# Tuning a minibinder for a DUF3108 domain-containing protein

The target is a DUF3108 domain-containing protein from Pelagibius, or possibly one domain of it.

Target sequence: MTWENMDSGERVEGVVGRTSGRIVSWIWKGRSFSSWGHVCIDCVAAGIAPDGGVLGRLYPLEVGKAVTFSRNWGGQSWRDRISVAGVERIEVPAGTFDTYVLLRQSEQVDGDWRAEQRTWYAPELGWVVRFEGFNNRGTGERWQAVRFD

Starting minibinder, 74 residues: GEPRVELRVFFRHENASIEDGIPFNVTIKRSELAKLREIMRDVFRTFLNTLPLEGAVADVTILETGEKIRVPLQ

Modelled complex:
Amino acid sequence: MTWENMDSGERVEGVVGRTSGRIVSWIWKGRSFSSWGHVCIDCVAAGIAPDGGVLGRLYPLEVGKAVTFSRNWGGQSWRDRISVAGVERIEVPAGTFDTYVLLRQSEQVDGDWRAEQRTWYAPELGWVVRFEGFNNRGTGERWQAVRFD
Amino acid sequence: GEPRVELRVFFRHENASIEDGIPFNVTIKRSELAKLREIMRDVFRTFLNTLPLEGAVADVTILETGEKIRVPLQ
């Protein structure tokens, strides 16, 4: 699966697989990764839902479902909210898909860092066709599916 | 094909212990070990972009050999 950075036009090979429960395999830029599903890419890493904890409450996906959780980073507390924010029929170069829009909002509790992630999950493919991440320091990435392999 | 290596990675803030790290399993080409910092930054920016890069560290274990590498990301 070829992905395109929507700002730079950079194209990379990314492939999505499903290995076990909600653990998902990725290939990104020729490198393989594992993540916790399509709702929180870094949540496997944080141990937030190793056994289907708080993130499991989003399943089955349904508009309006939301969860909150806290994390520690740099000696500070962080608050995150992940929600099934809506459904969208979107057009990307790879095709047109009916998607769930999964929104993650992250904030530093006693600071001013704010970040947001959005994923467009297409149930007919079993995977994401667009993802975006931004923070309030002007950093952001937007990627969309270009073609299937 | 080209030889590949499996990595167990913990992303953490430098002031935190490895046990508090965010684990990733990453498979790369063996030749890519020469640019491990670049790859770990790329993973962090792509998948952990809800967290600041300042003070971020990747603690990498090469599963084949047990070798451990600490990779500052900034």

The site on the target includes a strand running from Arg31 to Ser35, aromatic residues such as Trp28, Trp73, Trp78 and Phe131, and charged ones such as Lys29, Arg71, Arg104 and Glu141. The binder pairs its second strand with that target strand and lays a helix and the following loop across the site.

Every structure and effect described here is predicted, and none is measured. Each variant is compared with the parent sequence, the best design so far, and its replacements are dropped unless it becomes the new parent. Replaced positions always belong to the binder.

## Valine 26 to threonine, glutamate 32 to leucine

Val26, in the pairing strand, rests on target Phe33, while helix residue Glu32 forms a salt bridge with target Arg31. What happens when polar and nonpolar trade places?

The variant underperforms in silico and cannot be placed reliably on the target. Losing the charge pair or adding a hydroxyl beside the ring might contribute.

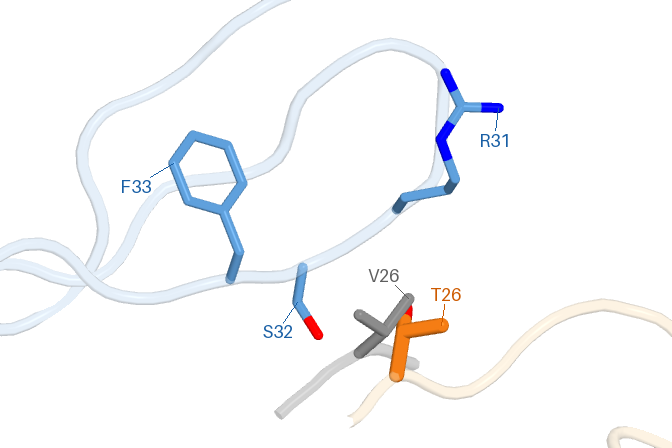
Valine 26 to threonine near target Arg31, Ser32 and Phe33, with the old side chain gray, the new one orange and target residues blue. Only one of the repeated predictions is pictured each time, with dashes for its possible hydrogen bonds; the text counts only contacts that most of the models share.

## Isoleucine 22 to lysine, glutamate 32 to alanine, phenylalanine 44 to leucine

Ile22 touches target Ala45 and Trp73, Glu32 pairs with target Arg31, and Phe44 also meets that tryptophan. How much do these contacts matter?

The variant performs about the same in silico and is not kept. Lys22 reaches target Ala49, while Ala32 and Leu44 make no lasting contact. Binder Phe11 now meets target Trp73, perhaps compensating, and the salt bridge appears dispensable.

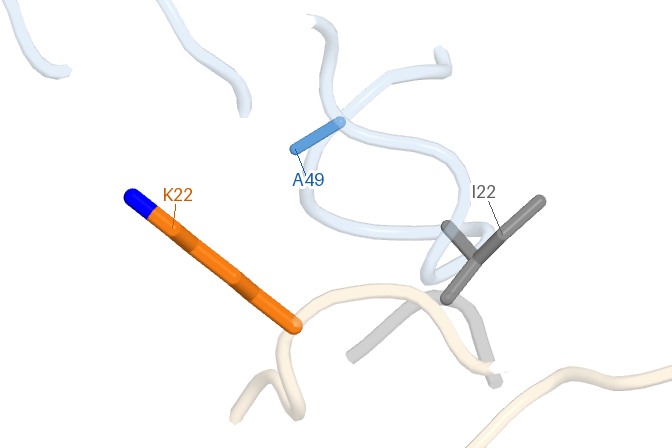
Isoleucine 22 to lysine beside target Ala49, with the old binder superimposed on the new pose.

## Valine 26 to serine, phenylalanine 44 to histidine

Val26 lies against target Phe33, and Phe44 against target Trp73. How does the binder fare with both made polar?

This variant outperforms its parent in silico and takes its place. Ser26 only grazes target Gly30 to Ser32, and His44 brushes target Asn135 and Thr139. Elsewhere, binder Phe11 gains target Trp73 and binder Arg45 gains target Glu141, so the benefit may be indirect.

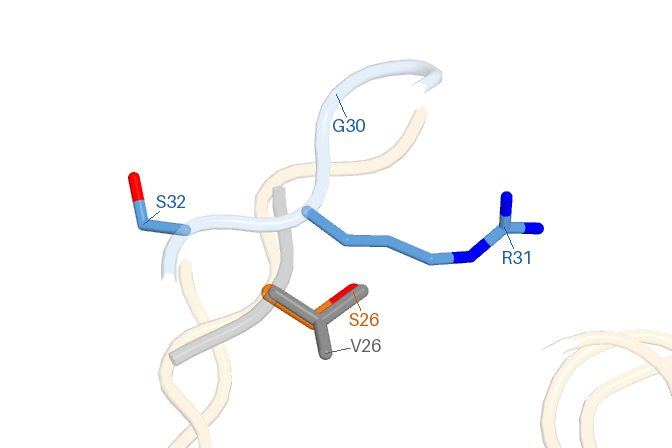
Valine 26 to serine near target Gly30, Arg31 and Ser32, with the old binder overlaid on the new pose.

## Aspartate 42 to isoleucine, arginine 45 to tyrosine, phenylalanine 47 to isoleucine

Asp42 pairs with target Lys29 and Arg31, and Arg45 with target Glu141. Phe47 nestles among target Trp26, Trp28, Phe33, Ile41 and Phe131. What does a less charged helix do?

It is predicted to be very harmful, and no dependable pose emerges. Giving up salt bridges and a well-enclosed ring together is plausibly too much.

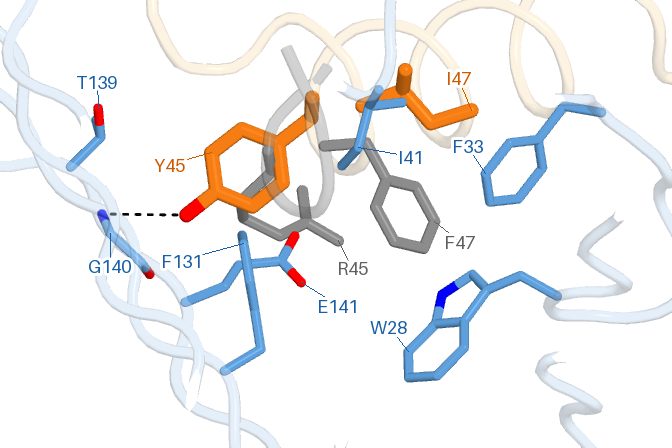
Phenylalanine 47 to isoleucine and arginine 45 to tyrosine, with target Trp28, Phe33, Phe131 and Glu141.

## Arginine 4 to glutamate, arginine 45 to glutamate, proline 52 to alanine

Arg4 skims target Gly30, Arg45 pairs with target Glu141, and loop residue Pro52 sits against target Trp73, Trp78 and Trp113. What follows from two charge reversals and a lost ring?

The variant underperforms in silico. Glu4 makes no lasting contact, and Glu45 faces the like-charged target Glu141, probably with some repulsion. Ala52 trades packing against target Trp73 for a backbone hydrogen bond, and binder Phe11 loses that tryptophan.

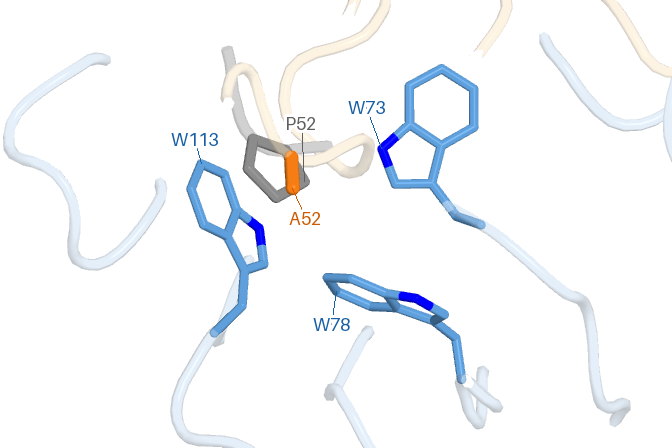
Proline 52 to alanine among target Trp73, Trp78 and Trp113.

## Glycine 21 to alanine, asparagine 49 to histidine

Gly21 grazes target Ala45. Asn49 touches target Gly133 and makes a backbone hydrogen bond with target Asn135. How do larger residues fare in these loops?

The pair is predicted to be harmful. Ala21 changes little, while His49 adds hydrogen bonds to the backbone of target Glu116 and Phe134. The richer contacts do not explain the decline.

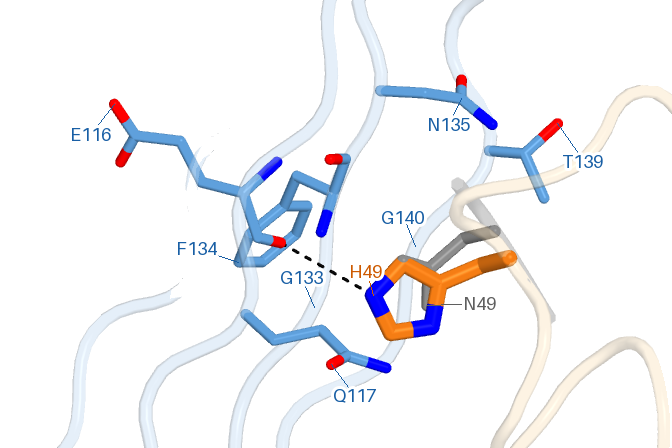
Asparagine 49 to histidine near target Glu116, Gly133, Phe134 and Asn135.

## Phenylalanine 11 to tyrosine, phenylalanine 47 to isoleucine

Phe11 leans on target Trp73, and Phe47 fills the hydrophobic pocket around target Trp28. What if one ring gains a hydroxyl and the other disappears?

In silico, the variant underperforms. Tyr11 keeps its contact, but Ile47 packs only against target Trp26 and Val44, and the binder shifts. A branched aliphatic side chain probably fills the pocket less well.

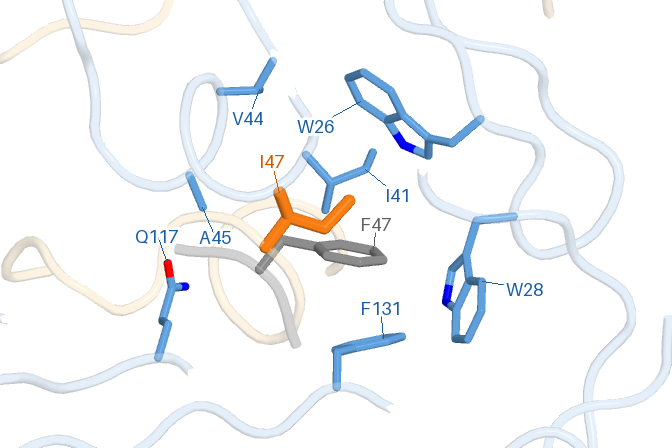
Phenylalanine 47 to isoleucine amid target Trp26, Trp28, Ile41, Val44 and Phe131.

## Isoleucine 39 to threonine, asparagine 49 to glutamine

Ile39 lightly touches target Arg31, and Asn49 lies by target Gly133 and Asn135. How far do such modest changes reach?

They are predicted to be very harmful, leaving the binder's placement uncertain. Threonine may destabilize the helix, or the longer amide may fit poorly.

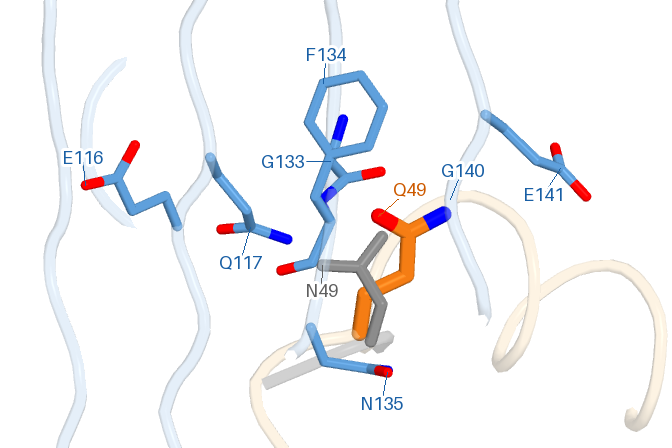
Asparagine 49 to glutamine near target Gln117, Gly133 and Asn135.

## Threonine 46 to tyrosine, proline 52 to leucine

Thr46 contacts target Trp28 and Phe131 and hydrogen bonds to target Glu141. Pro52 lies among the target's tryptophans. How do these aromatic patches respond to more bulk?

The variant underperforms badly in silico, with no trustworthy pose. Either position may lack room for a larger side chain.

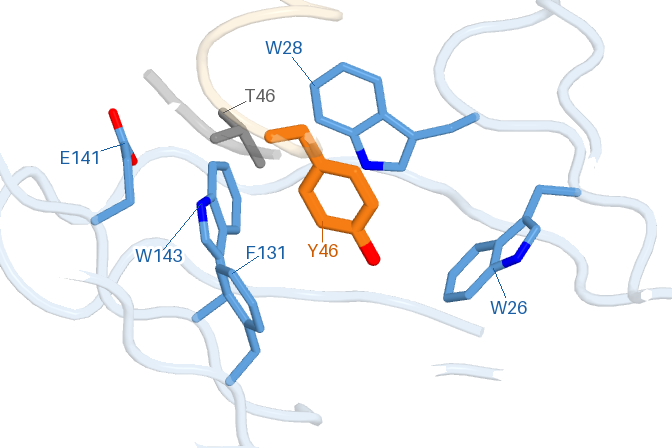
Threonine 46 to tyrosine near target Trp28, Phe131 and Glu141.

## Histidine 13 to phenylalanine, isoleucine 22 to lysine, threonine 50 to leucine

His13 touches target Trp73 and Gly74, and Ile22 target Asp42 and Ala45. Thr50 sits by target Arg71, Arg104, Ser106 and Gln117. What does this combination do?

The predicted harm is large, and the complex cannot be modelled reliably. Lys22 was tolerated earlier, so suspicion falls on Phe13 or on leucine in a polar pocket.

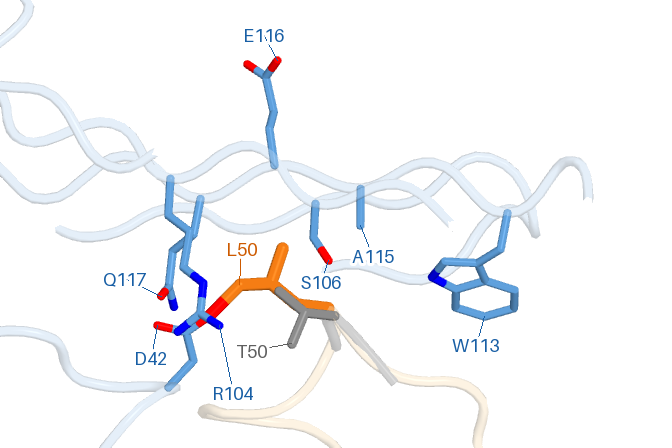
Threonine 50 to leucine near target Arg104, Ser106 and Gln117.

## Glycine 21 to alanine, serine 26 to valine, methionine 40 to leucine

Gly21 and Ser26 only skim the target, at Ala45 and at Gly30 to Ser32, and Met40 makes no lasting contact. Do such lightly engaged positions matter?

The replacements are predicted to be helpful, and the variant becomes the parent sequence. Ala21 and Leu40 stay clear of the target, while Val26 regains target Phe33. Binder Pro23 and Asn25 gain backbone hydrogen bonds with target Ser35 and Ser34. Valine favors strands and may improve this pairing, though it is not tested alone.

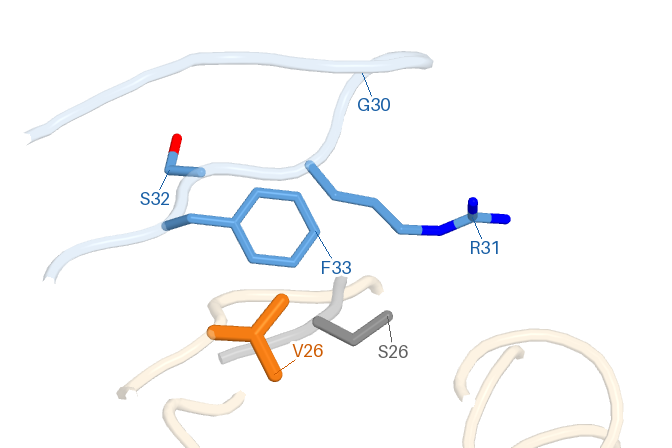
Serine 26 to valine beside target Gly30 to Phe33.

## Arginine 4 to histidine, phenylalanine 47 to leucine

Arg4 now hydrogen bonds to the backbone of target Gly30, and Phe47 contacts target Trp28, Ile41 and Phe131. How do shorter substitutes compare?

They underperform in silico. His4 loses its contact, and Leu47 shows only a backbone hydrogen bond with target Gln117. Again the pocket seems to prefer phenylalanine.

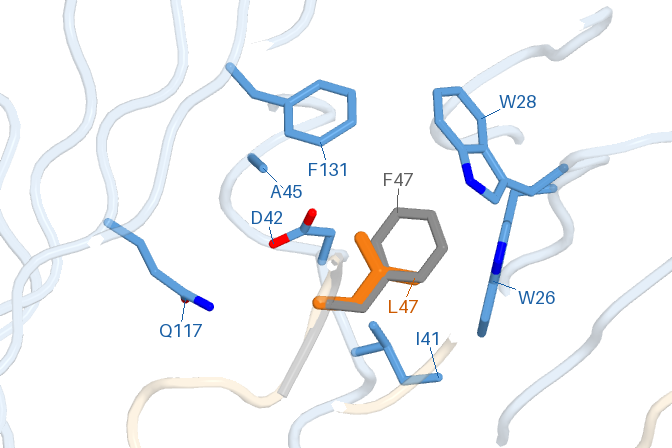
Phenylalanine 47 to leucine near target Trp28, Ile41, Gln117 and Phe131.

## Isoleucine 22 to valine, proline 52 to valine

Ile22 no longer holds any target residue, while Pro52 still meets target Trp73, Trp78 and Trp113. What does valine do at both?

The variant falls far below its parent in silico. Val22 grazes target Ala45 and Ala46. Like alanine, Val52 makes a backbone hydrogen bond with target Trp73 but stops packing against it. Proline's ring may both fit better and stiffen the loop.

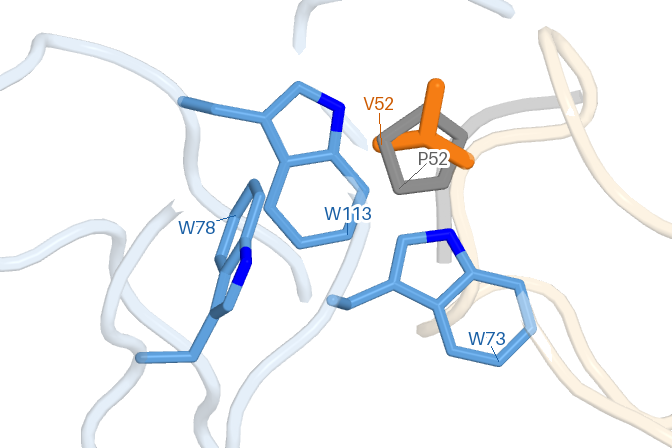
Proline 52 to valine among target Trp73, Trp78 and Trp113.

## Aspartate 20 to leucine, proline 23 to tyrosine

Asp20 brushes target Asn72. Pro23 rests on target Trp36 and makes a backbone hydrogen bond with target Ser35. How does this end of the strand take larger residues?

Both together are predicted to be very harmful, and no convincing pose is found. Losing proline's constraint might disturb strand pairing.

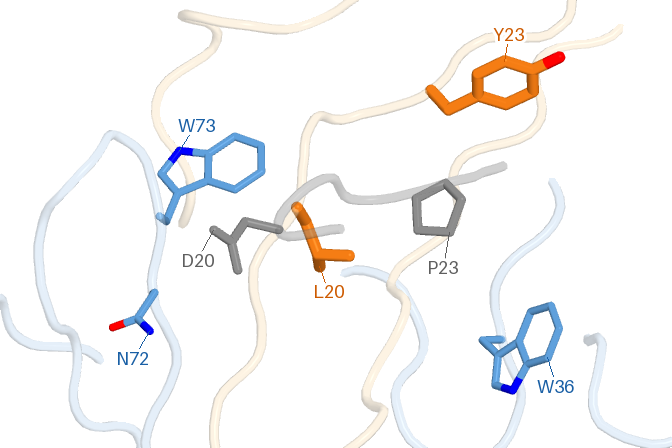
Aspartate 20 to leucine and proline 23 to tyrosine, with target Trp36, Asn72 and Trp73.

## Phenylalanine 11 to isoleucine, aspartate 20 to lysine, arginine 45 to tyrosine

Phe11 lies against target Trp73, and Asp20 skims target Asn72. Arg45 pairs with target Glu141 but also sits near the positive target Lys29. Where does the balance fall?

The variant underperforms heavily in silico. Ile11 only grazes the tryptophan, Lys20 remains peripheral, and Tyr45 moves to target Thr139. The lost packing and salt bridge are likely costs.

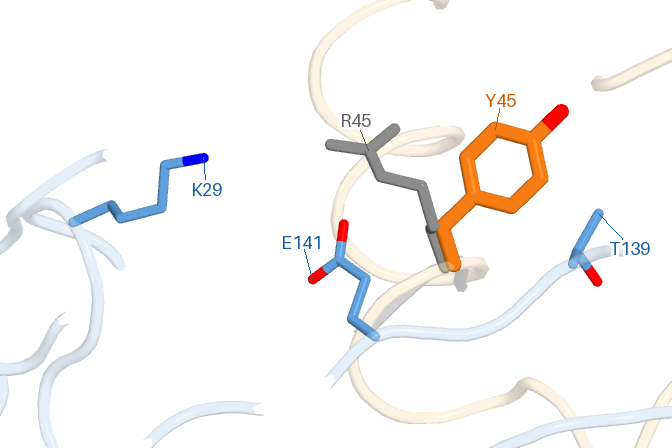
Arginine 45 to tyrosine near target Lys29, Thr139 and Glu141.

## Aspartate 42 to isoleucine, phenylalanine 47 to tyrosine, proline 52 to leucine

Asp42 pairs with target Lys29, though close to the negative target Glu141. Phe47 and Pro52 occupy their aromatic pockets. What comes of replacing all three?

The result is predicted to be very harmful, with no reliable placement. Ile42 and Leu52 each appeared in another such variant, so the tyrosine cannot be singled out.

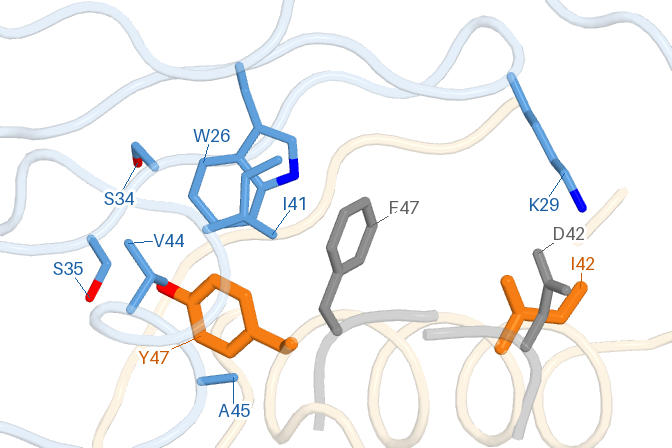
Phenylalanine 47 to tyrosine and aspartate 42 to isoleucine near target Trp26, Lys29 and Ile41, with the variant overlaid on the earlier pose.

## Isoleucine 18 to leucine, threonine 50 to aspartate

Ile18 makes no lasting target contact. Thr50 sits by target Arg104, Ser106, Ala115 and Gln117, with backbone hydrogen bonds to target Arg71 and Trp113. What does a negative charge do here?

This variant outperforms in silico and becomes the parent sequence. Asp50 forms salt bridges with target Arg71 and Arg104, which probably outweigh the nearby negative target Asp80. Leu18 stays off the target, though it could contribute indirectly.

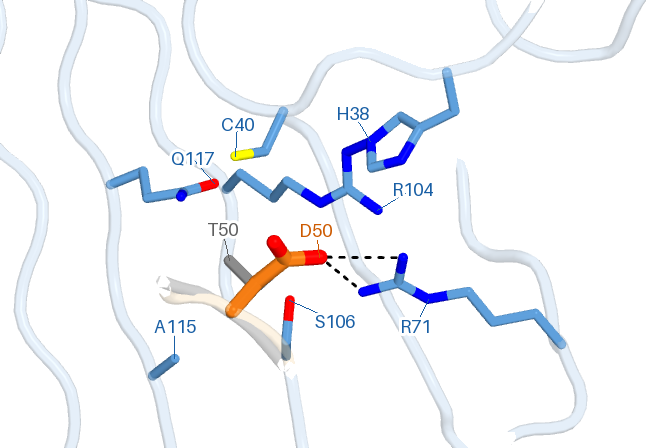
Threonine 50 to aspartate near target Arg71, Arg104, Ser106 and Gln117.

## Arginine 12 to lysine, isoleucine 28 to arginine

Arg12 grazes target Trp73, and Ile28 lies against target Arg31. How do these replacements play out?

They are predicted to be very harmful. Lys12 behaves much as before, while Arg28 keeps its contact but puts positive charge beside target Arg31. Repulsion is plausible, as is poorer packing within the binder.

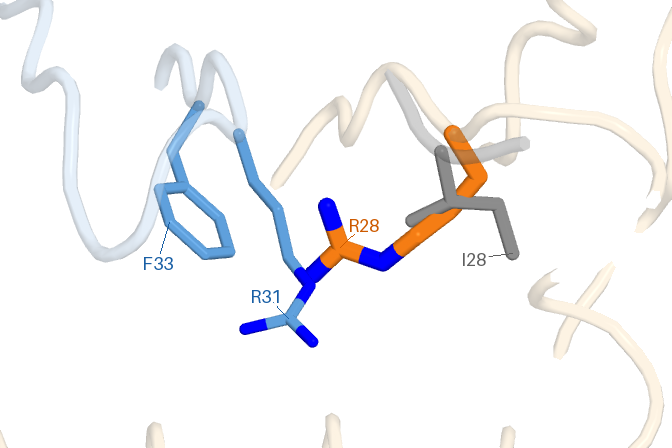
Isoleucine 28 to arginine beside target Arg31 and Phe33.

## Arginine 45 to proline, asparagine 49 to glutamate

Arg45 pairs with target Glu141, and Asn49 hydrogen bonds with target Gln117 and Asn135. What happens when both change character?

The variant underperforms by a wide margin in silico, and the binder shifts. Pro45 meets target Trp28, Phe131 and Trp143 but gives up the salt bridge and may distort the helix. Glu49 loses the bond to target Gln117 while gaining a backbone bond with target Trp113.

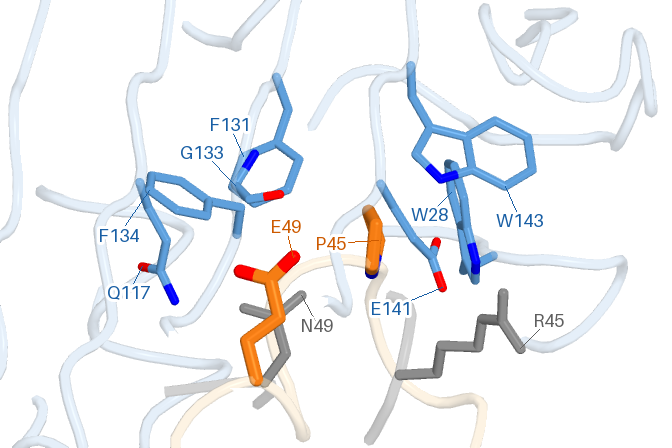
Asparagine 49 to glutamate and arginine 45 to proline, with target Trp28, Gln117, Phe131 and Glu141.

## What the predictions favor

The best design comes from the variant that introduces Leu18 and Asp50. It also carries Ala21, Leu40 and His44, with valine restored at 26. It far outperforms the starting design in silico, and its interface is modelled with confidence.

Final sequence: GEPRVELRVFFRHENASLEDAIPFNVTIKRSELAKLREILRDVHRTFLNDLPLEGAVADVTILETGEKIRVPLQ

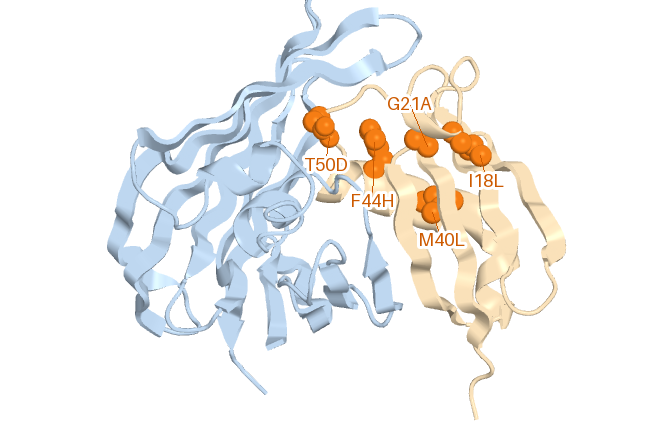
The final complex, with the target pale blue, the binder pale orange and side chains that differ from the start as orange spheres.

Because replacements always come in groups, each preference is an inference. The predictions favor a binder strand paired with target Ser32 to Ser35, with Pro23 against target Trp36, Val26 against target Phe33 and an uncharged Ile28 by target Arg31.

For the target's aromatic patches, they favor phenylalanine at binder position 47, a compact threonine at 46, proline at 52 and an aromatic ring at 11. For its polar patches, they favor binder Asp42 facing target Lys29, Arg45 facing target Glu141, Asn49 by target Gln117 and Asp50 between target Arg71 and Arg104.

They disfavor aliphatic substitutes at binder position 47, larger side chains at 46 or 49, losing either interface proline, removing the positive charge at 45 and adding one at 28.